The target was a bacterial ferrous iron transporter FeoA-like domain-containing protein, possibly just one domain of it.

Target sequence (its residues carry no prefix): MNTLSKQKVGSRCEIETMALTHVKKMRLLGLGINTGLKVSILRNRGGDMVLALGNARVSVGRTIADLIKVRMV

Starting antibody Fv (H: heavy, L: light, each numbered sequentially): VH: QVQLVQSGAEVKKPGSSVKVSCKTSGGSFSKSIFNWVRQAPGQGPEWMGRVIPELDLTNYAQKFQGRITITADKSTSTAYMELSSLTSEDTAIYYCAREVYSEDSIPQEYWGQGTLVTVSS VL: QSVLTQPPSASGTPGQRVTISCSGSSSNIGFFGVNWYQHLPGTAPKLLMSSGDYRASGVPARFSGSKSGTSASLAISGLRSEDEADYYCASEDSSGNTYVFGGGTKLTVL

Structure prediction before any mutation:
Amino acid sequence: MNTLSKQKVGSRCEIETMALTHVKKMRLLGLGINTGLKVSILRNRGGDMVLALGNARVSVGRTIADLIKVRMV
Amino acid sequence: QVQLVQSGAEVKKPGSSVKVSCKTSGGSFSKSIFNWVRQAPGQGPEWMGRVIPELDLTNYAQKFQGRITITADKSTSTAYMELSSLTSEDTAIYYCAREVYSEDSIPQEYWGQGTLVTVSS
Amino acid sequence: QSVLTQPPSASGTPGQRVTISCSGSSSNIGFFGVNWYQHLPGTAPKLLMSSGDYRASGVPARFSGSKSGTSASLAISGLRSEDEADYYCASEDSSGNTYVFGGGTKLTVL
């Protein structure tokens, strides 16, 4: 399964689906994360993930990252 | 319109298993999170686990790991929770709850009517 | 641990404002906010508030929620006798519990 939480450091992927309620999607949008966004994985060691969004870096909790489907770019 | 209808009450002996069904109508079955929550007499609600059909993903509360199985069947629009190795401490009302994560802007969460499971000898 | 803490009881008289607190941590309320549920005996829990301050469909405006840091609060203004119920907070939890409920608050309307 291609969830965000399972992507290796250095991977580049695109957010395909977020299995989150509307309110939680709005919180991610406030961080710059939405469907269609291309991200790179900077950190994934079992805790929070760190993503590169262009020049920005965003920390995402693992339970949220488990609910985000991605495709490889 | 979303509706959830659960299977009927069950009386079980210790050591046996129970499988509760939750038949749904309305909304996108695939774009849903199905949670299972139980409430024992005199206690608050206890989250047991969930299934997310679109992701083929399950998560279980650690307390139930190893004796719970939560599944979803898109062809019948039904979610299931099976709990094995029952003890009297598993006597509770079991609820399915559905969150639809389509593009709706209003918080919506739907609950089944509950299924009483009584475990006694 | 990652358990959400609520006062076991609260009370008020009709017309008053009552608040019910919920204390958690940065691994739950601090990031995800909290859902509030009303529970009447013999029925399924009813979602009142989502993520702290989003009111669910059909819930009267006299119910409101707030969040500060790792704590959340449910407020009920214009208290009515039908508000007598158990109230639970709940949250996603990233510290290994996935989803947790508070212990509940029994609200009595005098």

All structures and binding effects here were computed, and none were measured.

The first mutant combined H:Lys31 to His with H:Ser105 to His and was predicted to be harmless. Both positions lay on the fringe of the interface. H:Lys31, in CDR-H1, had only grazed Thr17, and the histidine found no steady partner. In CDR-H3, position 105 brushed His22 before and after. With little apparently lost or gained, the starting design remained the current lead.

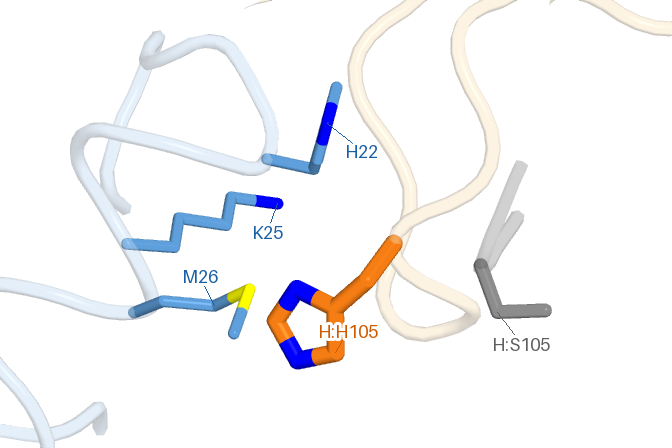
H:Ser105 to His near His22, Lys25 and Met26, with the old side chain gray, the new one orange and target residues blue. Only one of the repeated predictions is pictured each time, with dashes for its possible hydrogen bonds; the text goes by what most predictions agree on, which may be fewer bonds.

With H:Tyr101 to Ser, H:Ser102 to Glu and L:Tyr54 to Ile, predicted affinity was far lower. H:Tyr101 had rested against Ala19 and Leu20 while its backbone hydrogen bonded to Lys25, and L:Tyr54 in CDR-L2 had covered Val23. H:Ser102 had no regular contact. The mutant could not be placed reliably on the target, so its new contacts were unknown. Removing two aromatic rings from nonpolar surface was a plausible cause.

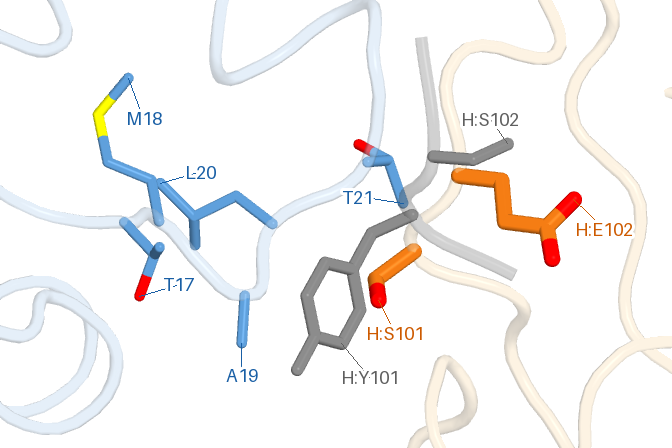
H:Tyr101 to Ser and H:Ser102 to Glu beside the stretch from Thr17 to Thr21.

Pairing H:Leu55 to Thr with H:Tyr101 to Asn was predicted to be very harmful, again with no dependable binding pose. H:Leu55, in CDR-H2, had nestled against Ala19, Leu67 and Lys69, next to the surface covered by H:Tyr101. Both replacements were smaller and more polar, so they probably left the region around Ala19 poorly covered. Neither could be blamed individually.

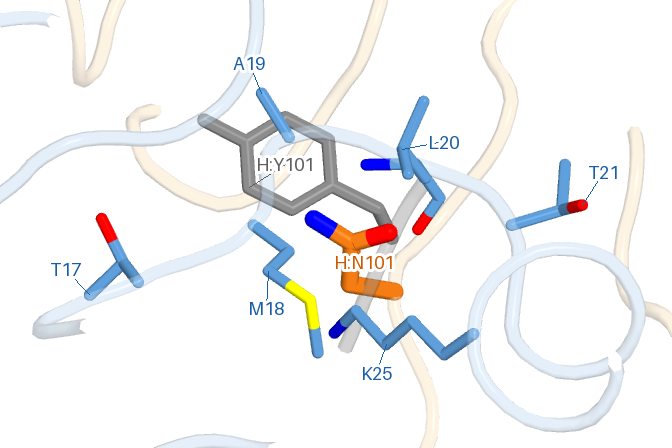
H:Tyr101 to Asn with Ala19, Leu20, Thr21 and Lys25 nearby.

Predicted affinity was also lower for H:Glu54 to Asp plus H:Ser105 to Gly. The old residues had made only glancing contacts, H:Glu54 with Met1 and Thr17 and H:Ser105 with His22, which did not explain why the mutant's pose became uncertain. Glycine may have loosened CDR-H3, or the shorter acid may have suited CDR-H2 less well.

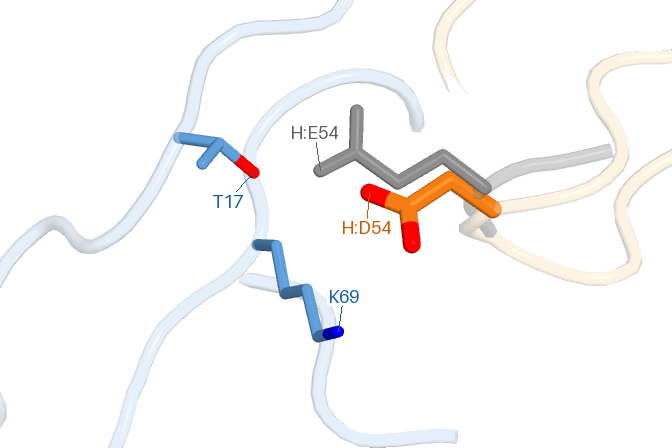
H:Glu54 to Asp near Thr17 and Lys69.

Next came H:Arg50 to Trp and H:Ile52 to Met, together predicted to be strongly harmful. In CDR-H2, H:Arg50 had leaned on the helical residue Leu67, while H:Ile52 just reached Ala19 and Leu67. No trustworthy complex emerged. Arginine offers a flexible hydrocarbon stem with a charged tip, and a rigid indole may have fitted that space badly, although the methionine could have contributed.

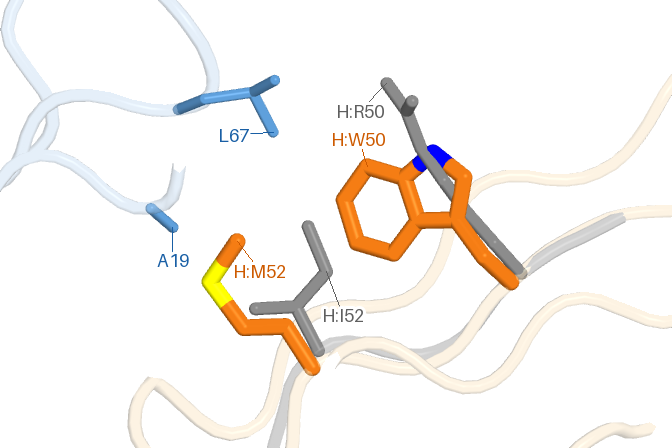
H:Arg50 to Trp and H:Ile52 to Met, superimposed on the earlier design's pose, with Ala19 and Leu67.

H:Lys31 to Asn with H:Asp104 to Ser left predicted affinity about the same. Position 31 again lost its faint touch on Thr17, and serine at 104 skimmed His22 as the aspartate had. Next door, H:Glu103 formed a salt bridge with Lys25, but this brought no net benefit, perhaps because exposed ion pairs compete with water. The swaps were not kept.

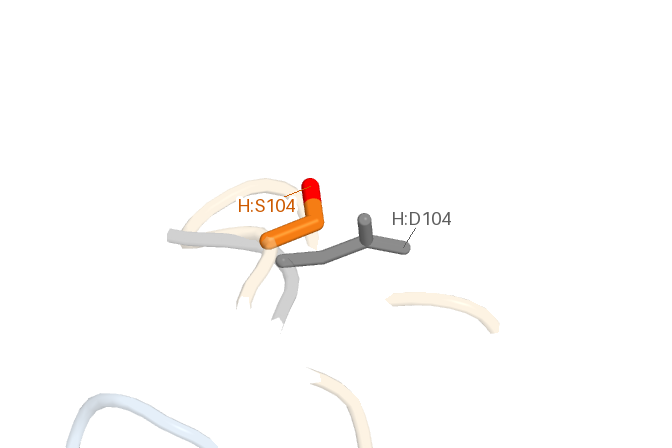
H:Asp104 to Ser, with no target residue close enough to be drawn.

The combination of H:Leu57 to Lys and L:Phe32 to Leu was predicted to be harmless. Lysine kept the leucine's contact with Asp66 and added a salt bridge to it, but also came close to the target's Lys6, so attraction and repulsion may have cancelled. In CDR-L1, leucine at 32 still sat against Ile64, while neighboring L:Phe31 traded Ile64 for Arg27. The current lead was unchanged.

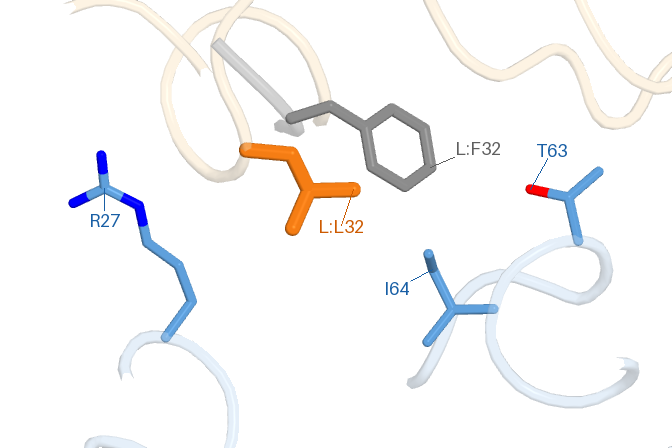
L:Phe32 to Leu among Arg27, Thr63 and Ile64.

For H:Glu54 to Arg with L:Ser51 to Tyr, predicted affinity was much lower. L:Ser51, in CDR-L2, had fitted against Val23 and hydrogen bonded through its backbone to Arg27. A tyrosine may have been too large so near that helix, and the other swap reversed a charge at the edge of the site. Without a credible pose for the mutant, both explanations remained guesses.

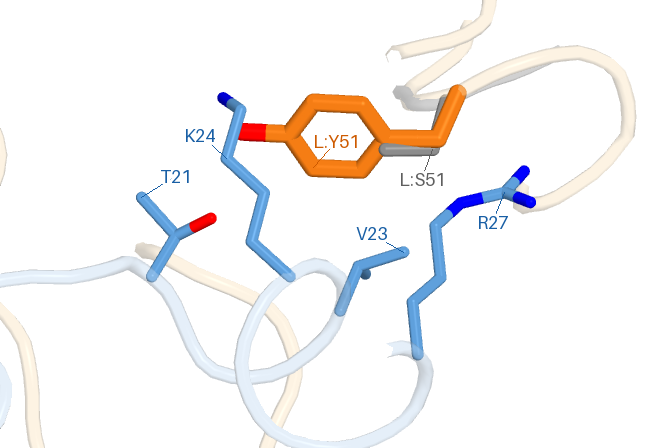
L:Ser51 to Tyr, overlaid on the earlier design's pose, with Thr21, Val23, Lys24 and Arg27.

H:Arg50 to Met together with L:Phe32 to Leu was predicted to be severely harmful, and the complex could not be modelled with confidence. The old residues had contacted Leu67 and Ile64, respectively. Since the same light-chain swap had been tolerated alongside H:Leu57 to Lys, suspicion fell on losing H:Arg50. Methionine is also long and flexible, so the arginine's charged tip may have mattered in a way its contact with Leu67 did not reveal.

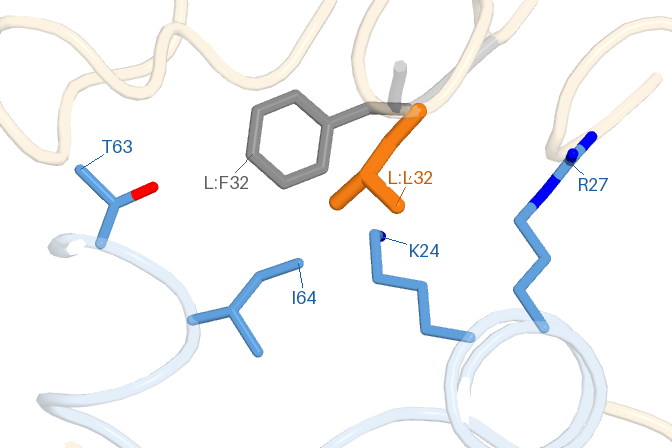
L:Phe32 to Leu, placed on the earlier design's pose, with Lys24, Arg27, Thr63 and Ile64.

A mutant carrying H:Leu55 to Phe and H:Ser105 to Pro was predicted to be helpful. Phenylalanine retained Ala19, Leu67 and Lys69 and extended to the strand residues Thr17 and Ile68, suggesting that a flat ring covered this patch more fully. Proline settled against His22, which serine had only grazed, and may have stiffened CDR-H3. The salt bridge from H:Glu103 to Lys25 also appeared, and L:Phe31 shifted from Ile64 to Arg27. The credit could not be divided, and both swaps were carried forward in the current lead.

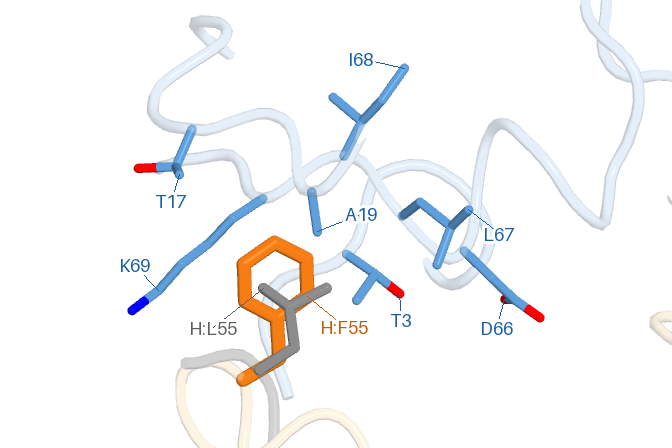
H:Leu55 to Phe surrounded by Thr17, Ala19, Leu67, Ile68 and Lys69.

On this background, H:Leu57 to Lys with L:Phe32 to Leu again made no real difference to predicted affinity. Where H:Leu57 had lightly touched Thr3, Lys6 and Asp66, lysine once more paired with Asp66 at the price of approaching Lys6. L:Phe32 had by now spread across Lys24, Arg27, Leu28 and Ile64. Leucine kept only the Ile64 contact and a backbone hydrogen bond to Arg27, while H:Glu103 gained a backbone hydrogen bond to His22. Gains and losses seemed to balance, and neither swap was adopted.

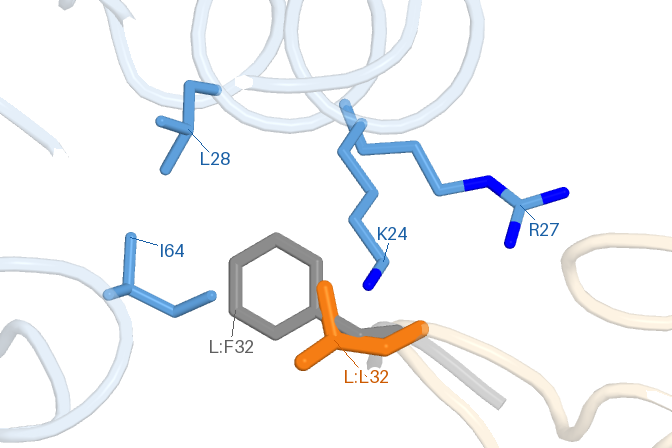
L:Phe32 to Leu facing Lys24, Arg27, Leu28 and Ile64.

Predicted affinity was far lower after H:Glu54 to Ile, H:Phe55 to Asn and L:Glu92 to Asp, with no convincing pose. In the current lead, H:Glu54 only skimmed Thr17 and Lys69, and L:Glu92 in CDR-L3 lay loosely among Lys24, Thr63, Ile64 and Leu67. H:Phe55 had much more contact to lose, so replacing its ring with a small amide was the likeliest cause, though it was not isolated.

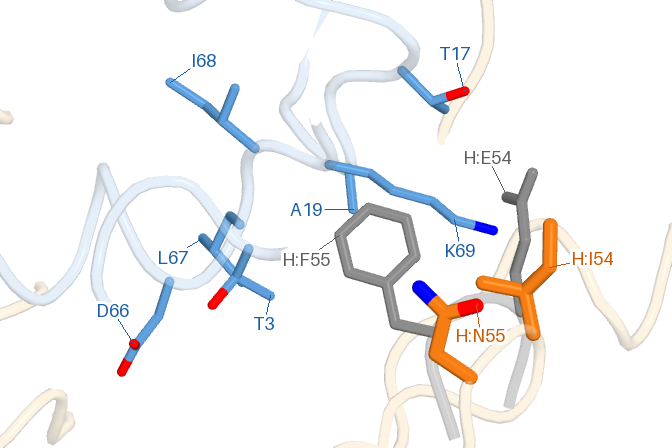
H:Glu54 to Ile and H:Phe55 to Asn, superimposed on the earlier design's pose, with Thr17, Ala19 and Asp66 through Lys69.

The mutant with H:Phe55 to Trp, H:Pro105 to Met and L:Ser95 to Gln was predicted to be harmful. Tryptophan held on to Ala19, Leu67, Ile68 and Lys69, exchanging Thr17 for Met1 and Met18. Methionine still met His22, glutamine brushed Gly46 where serine had no steady partner, and L:Glu92 gained a hydrogen bond to Thr63. These contacts did not account for the decline. The larger ring may have fitted less comfortably, or CDR-H3 may have missed the proline's rigidity.

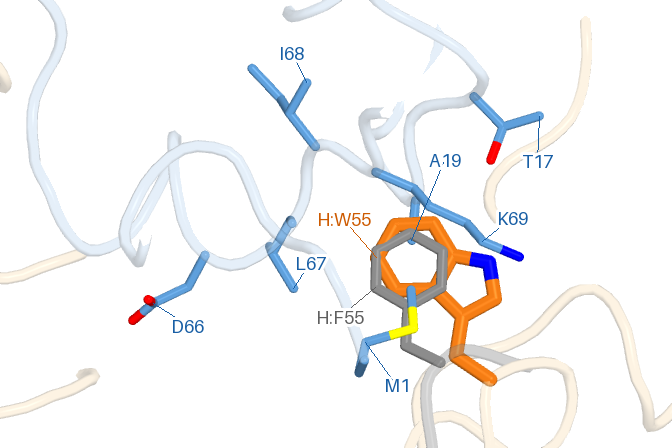
H:Phe55 to Trp with Met1, Thr17, Ala19, Leu67, Ile68 and Lys69.

H:Phe55 to Gln plus L:Ser94 to Leu gave much lower predicted affinity. Glutamine touched Ala19 and hydrogen bonded to the backbone of Leu67, but gave up the rest of the ring's footprint. In CDR-L3, where serine had hovered by Gly61 and Thr63, leucine reached Ile64 and made a backbone hydrogen bond to Thr63. L:Phe31 also regained Ile64. Since the light chain added contacts, the loss most plausibly came from position 55, where a hydrogen bond seemed a poor substitute for broad nonpolar coverage.

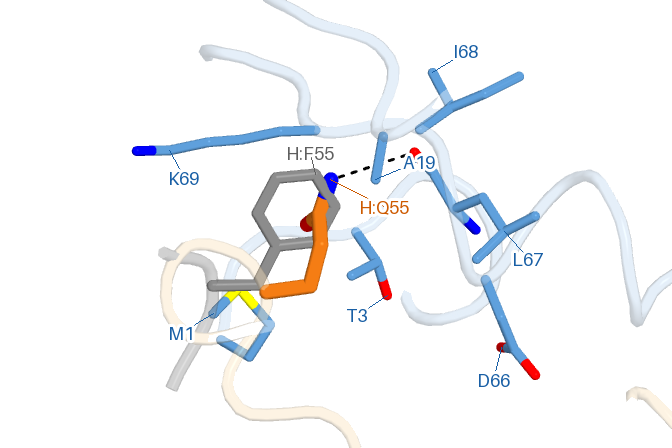
H:Phe55 to Gln near Ala19, Asp66, Leu67, Ile68 and Lys69.

Swapping H:Asn59 to His and H:Glu99 to Leu was predicted to be harmless. Histidine replaced a hydrogen bond to Asp66 with simple side-chain contact, and leucine lay against Thr21 just as the glutamate had. Apparently neither that hydrogen bond nor the charge at 99 was essential, and the current lead stood.

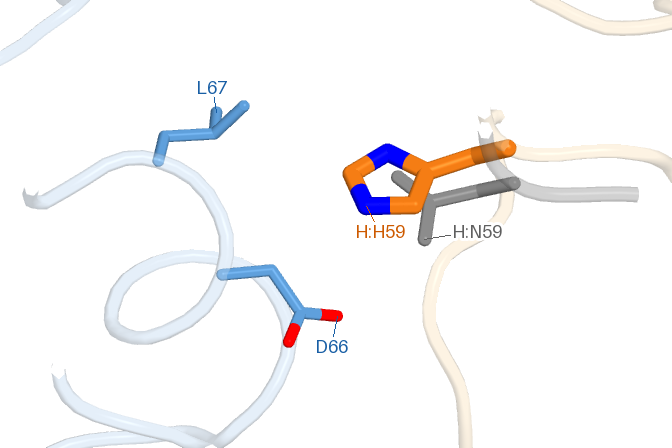
H:Asn59 to His beside Asp66 and Leu67.

H:Glu54 to Trp combined with L:Ser51 to Ile was predicted to be very harmful and yielded no reliable pose. Branched isoleucine may have crowded the spot where serine met Val23 and Arg27, as suspected for tyrosine. However, both swaps at L:Ser51 came with a swap at H:Glu54, and every mutant altering that glutamate had fared poorly despite its faint contacts with Thr17 and Lys69. Either position could have been responsible.

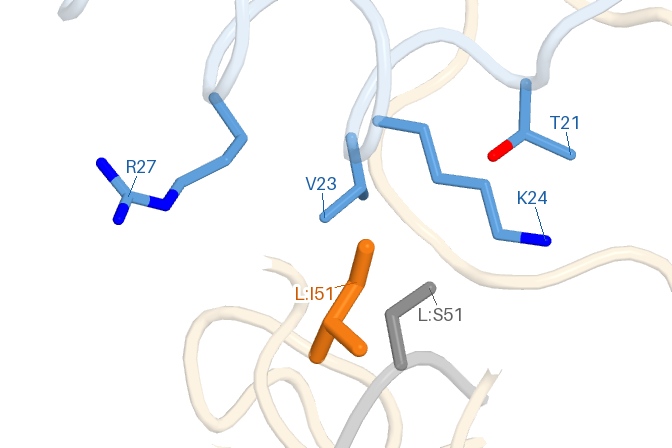
L:Ser51 to Ile with Thr21, Val23, Lys24 and Arg27.

With H:Ser102 to Asp, L:Phe32 to Leu and L:Gly52 to Asn, predicted affinity was higher. Aspartate stayed in light contact with His22 and Lys25, where a negative charge might suit the lysine. Leucine kept Arg27, Leu28 and Ile64 but lost Lys24 and the backbone bond to Arg27. Asparagine just reached Arg27, whereas glycine had no steady contact. Around them, L:Ser51 added a hydrogen bond to Arg27, H:Ile52 closed onto Ala19, and L:Phe31 moved from Arg27 to Ile64. Because the leucine had twice been in neutral mutants, the benefit may have come from its companions or the combination. All three entered the current lead.

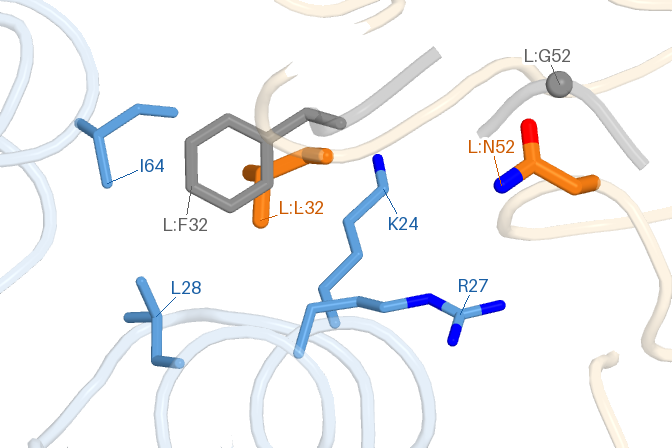
L:Phe32 to Leu and L:Gly52 to Asn with Lys24, Arg27, Leu28 and Ile64.

L:Glu92 to Asn paired with L:Ser94 to Asp was predicted to be helpful. Position 92 gave up a salt bridge with Lys24 and contact with Ile64 to rest against Thr63. Where serine had lain on Gly61, aspartate hydrogen bonded to both the backbone and the side chain of Thr63. Acidic groups often suit the start of a helix, and these bonds may have outweighed the nearby like charge of Asp48. Elsewhere, H:Pro107 gained Val23 and L:Leu32 gained Lys24, while L:Ser51 lost Val23 and L:Asp93 lost a backbone bond to Thr63. Both swaps were kept.

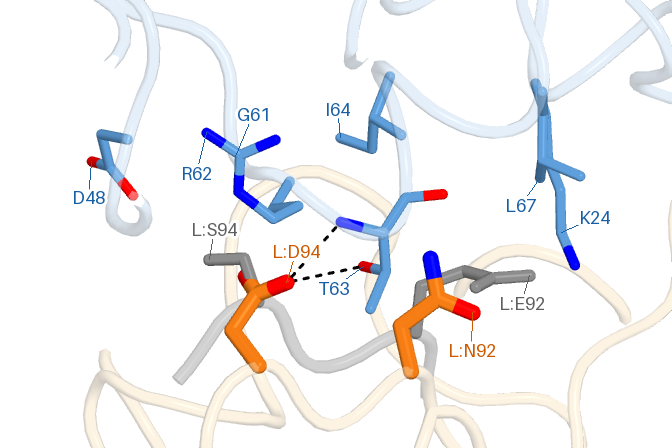
L:Glu92 to Asn and L:Ser94 to Asp with Lys24, Asp48, Gly61, Thr63 and Ile64.

That mutant was the best design overall, carrying H:Phe55, H:Asp102, H:Pro105, L:Leu32, L:Asn52, L:Asn92 and L:Asp94. Its predicted affinity was far higher than at the start, although confidence in the modelled interface was only moderate.

Final sequence: VH: QVQLVQSGAEVKKPGSSVKVSCKTSGGSFSKSIFNWVRQAPGQGPEWMGRVIPEFDLTNYAQKFQGRITITADKSTSTAYMELSSLTSEDTAIYYCAREVYDEDPIPQEYWGQGTLVTVSS VL: QSVLTQPPSASGTPGQRVTISCSGSSSNIGFLGVNWYQHLPGTAPKLLMSSNDYRASGVPARFSGSKSGTSASLAISGLRSEDEADYYCASNDDSGNTYVFGGGTKLTVL

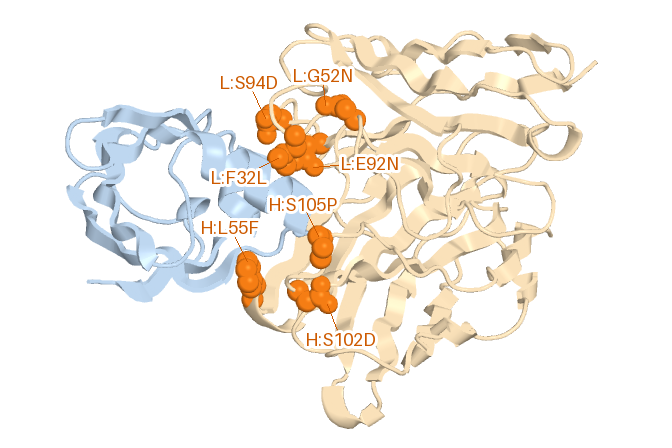
The whole final complex, with the target pale blue, the binder pale orange and side chains that differ from the start as orange spheres.

For this target, the predictions favored nonpolar cover around Ala19 and Leu67. That meant phenylalanine at H:55, tyrosine at H:101 over Ala19 and Leu20, and H:Arg50 against Leu67, supported by H:Ile33 and H:Ile52 on Ala19. H:Pro105 met His22, H:Pro107 and L:Tyr54 covered Val23, and the hydrophobic pair L:Phe31 and L:Leu32 spanned Arg27 and Ile64. The favored polar partners were H:Glu103 for Lys25, L:Ser51 and L:Asp53 for Arg27, and L:Asn92 and L:Asp94 for Thr63.

The predictions argued against smaller polar residues at H:55 or H:101, bulk at L:51, and replacing H:Arg50 or H:Glu54, while an extra salt bridge at the rim was no guarantee of a gain. Since no swap was tried alone, each preference was an inference from combinations.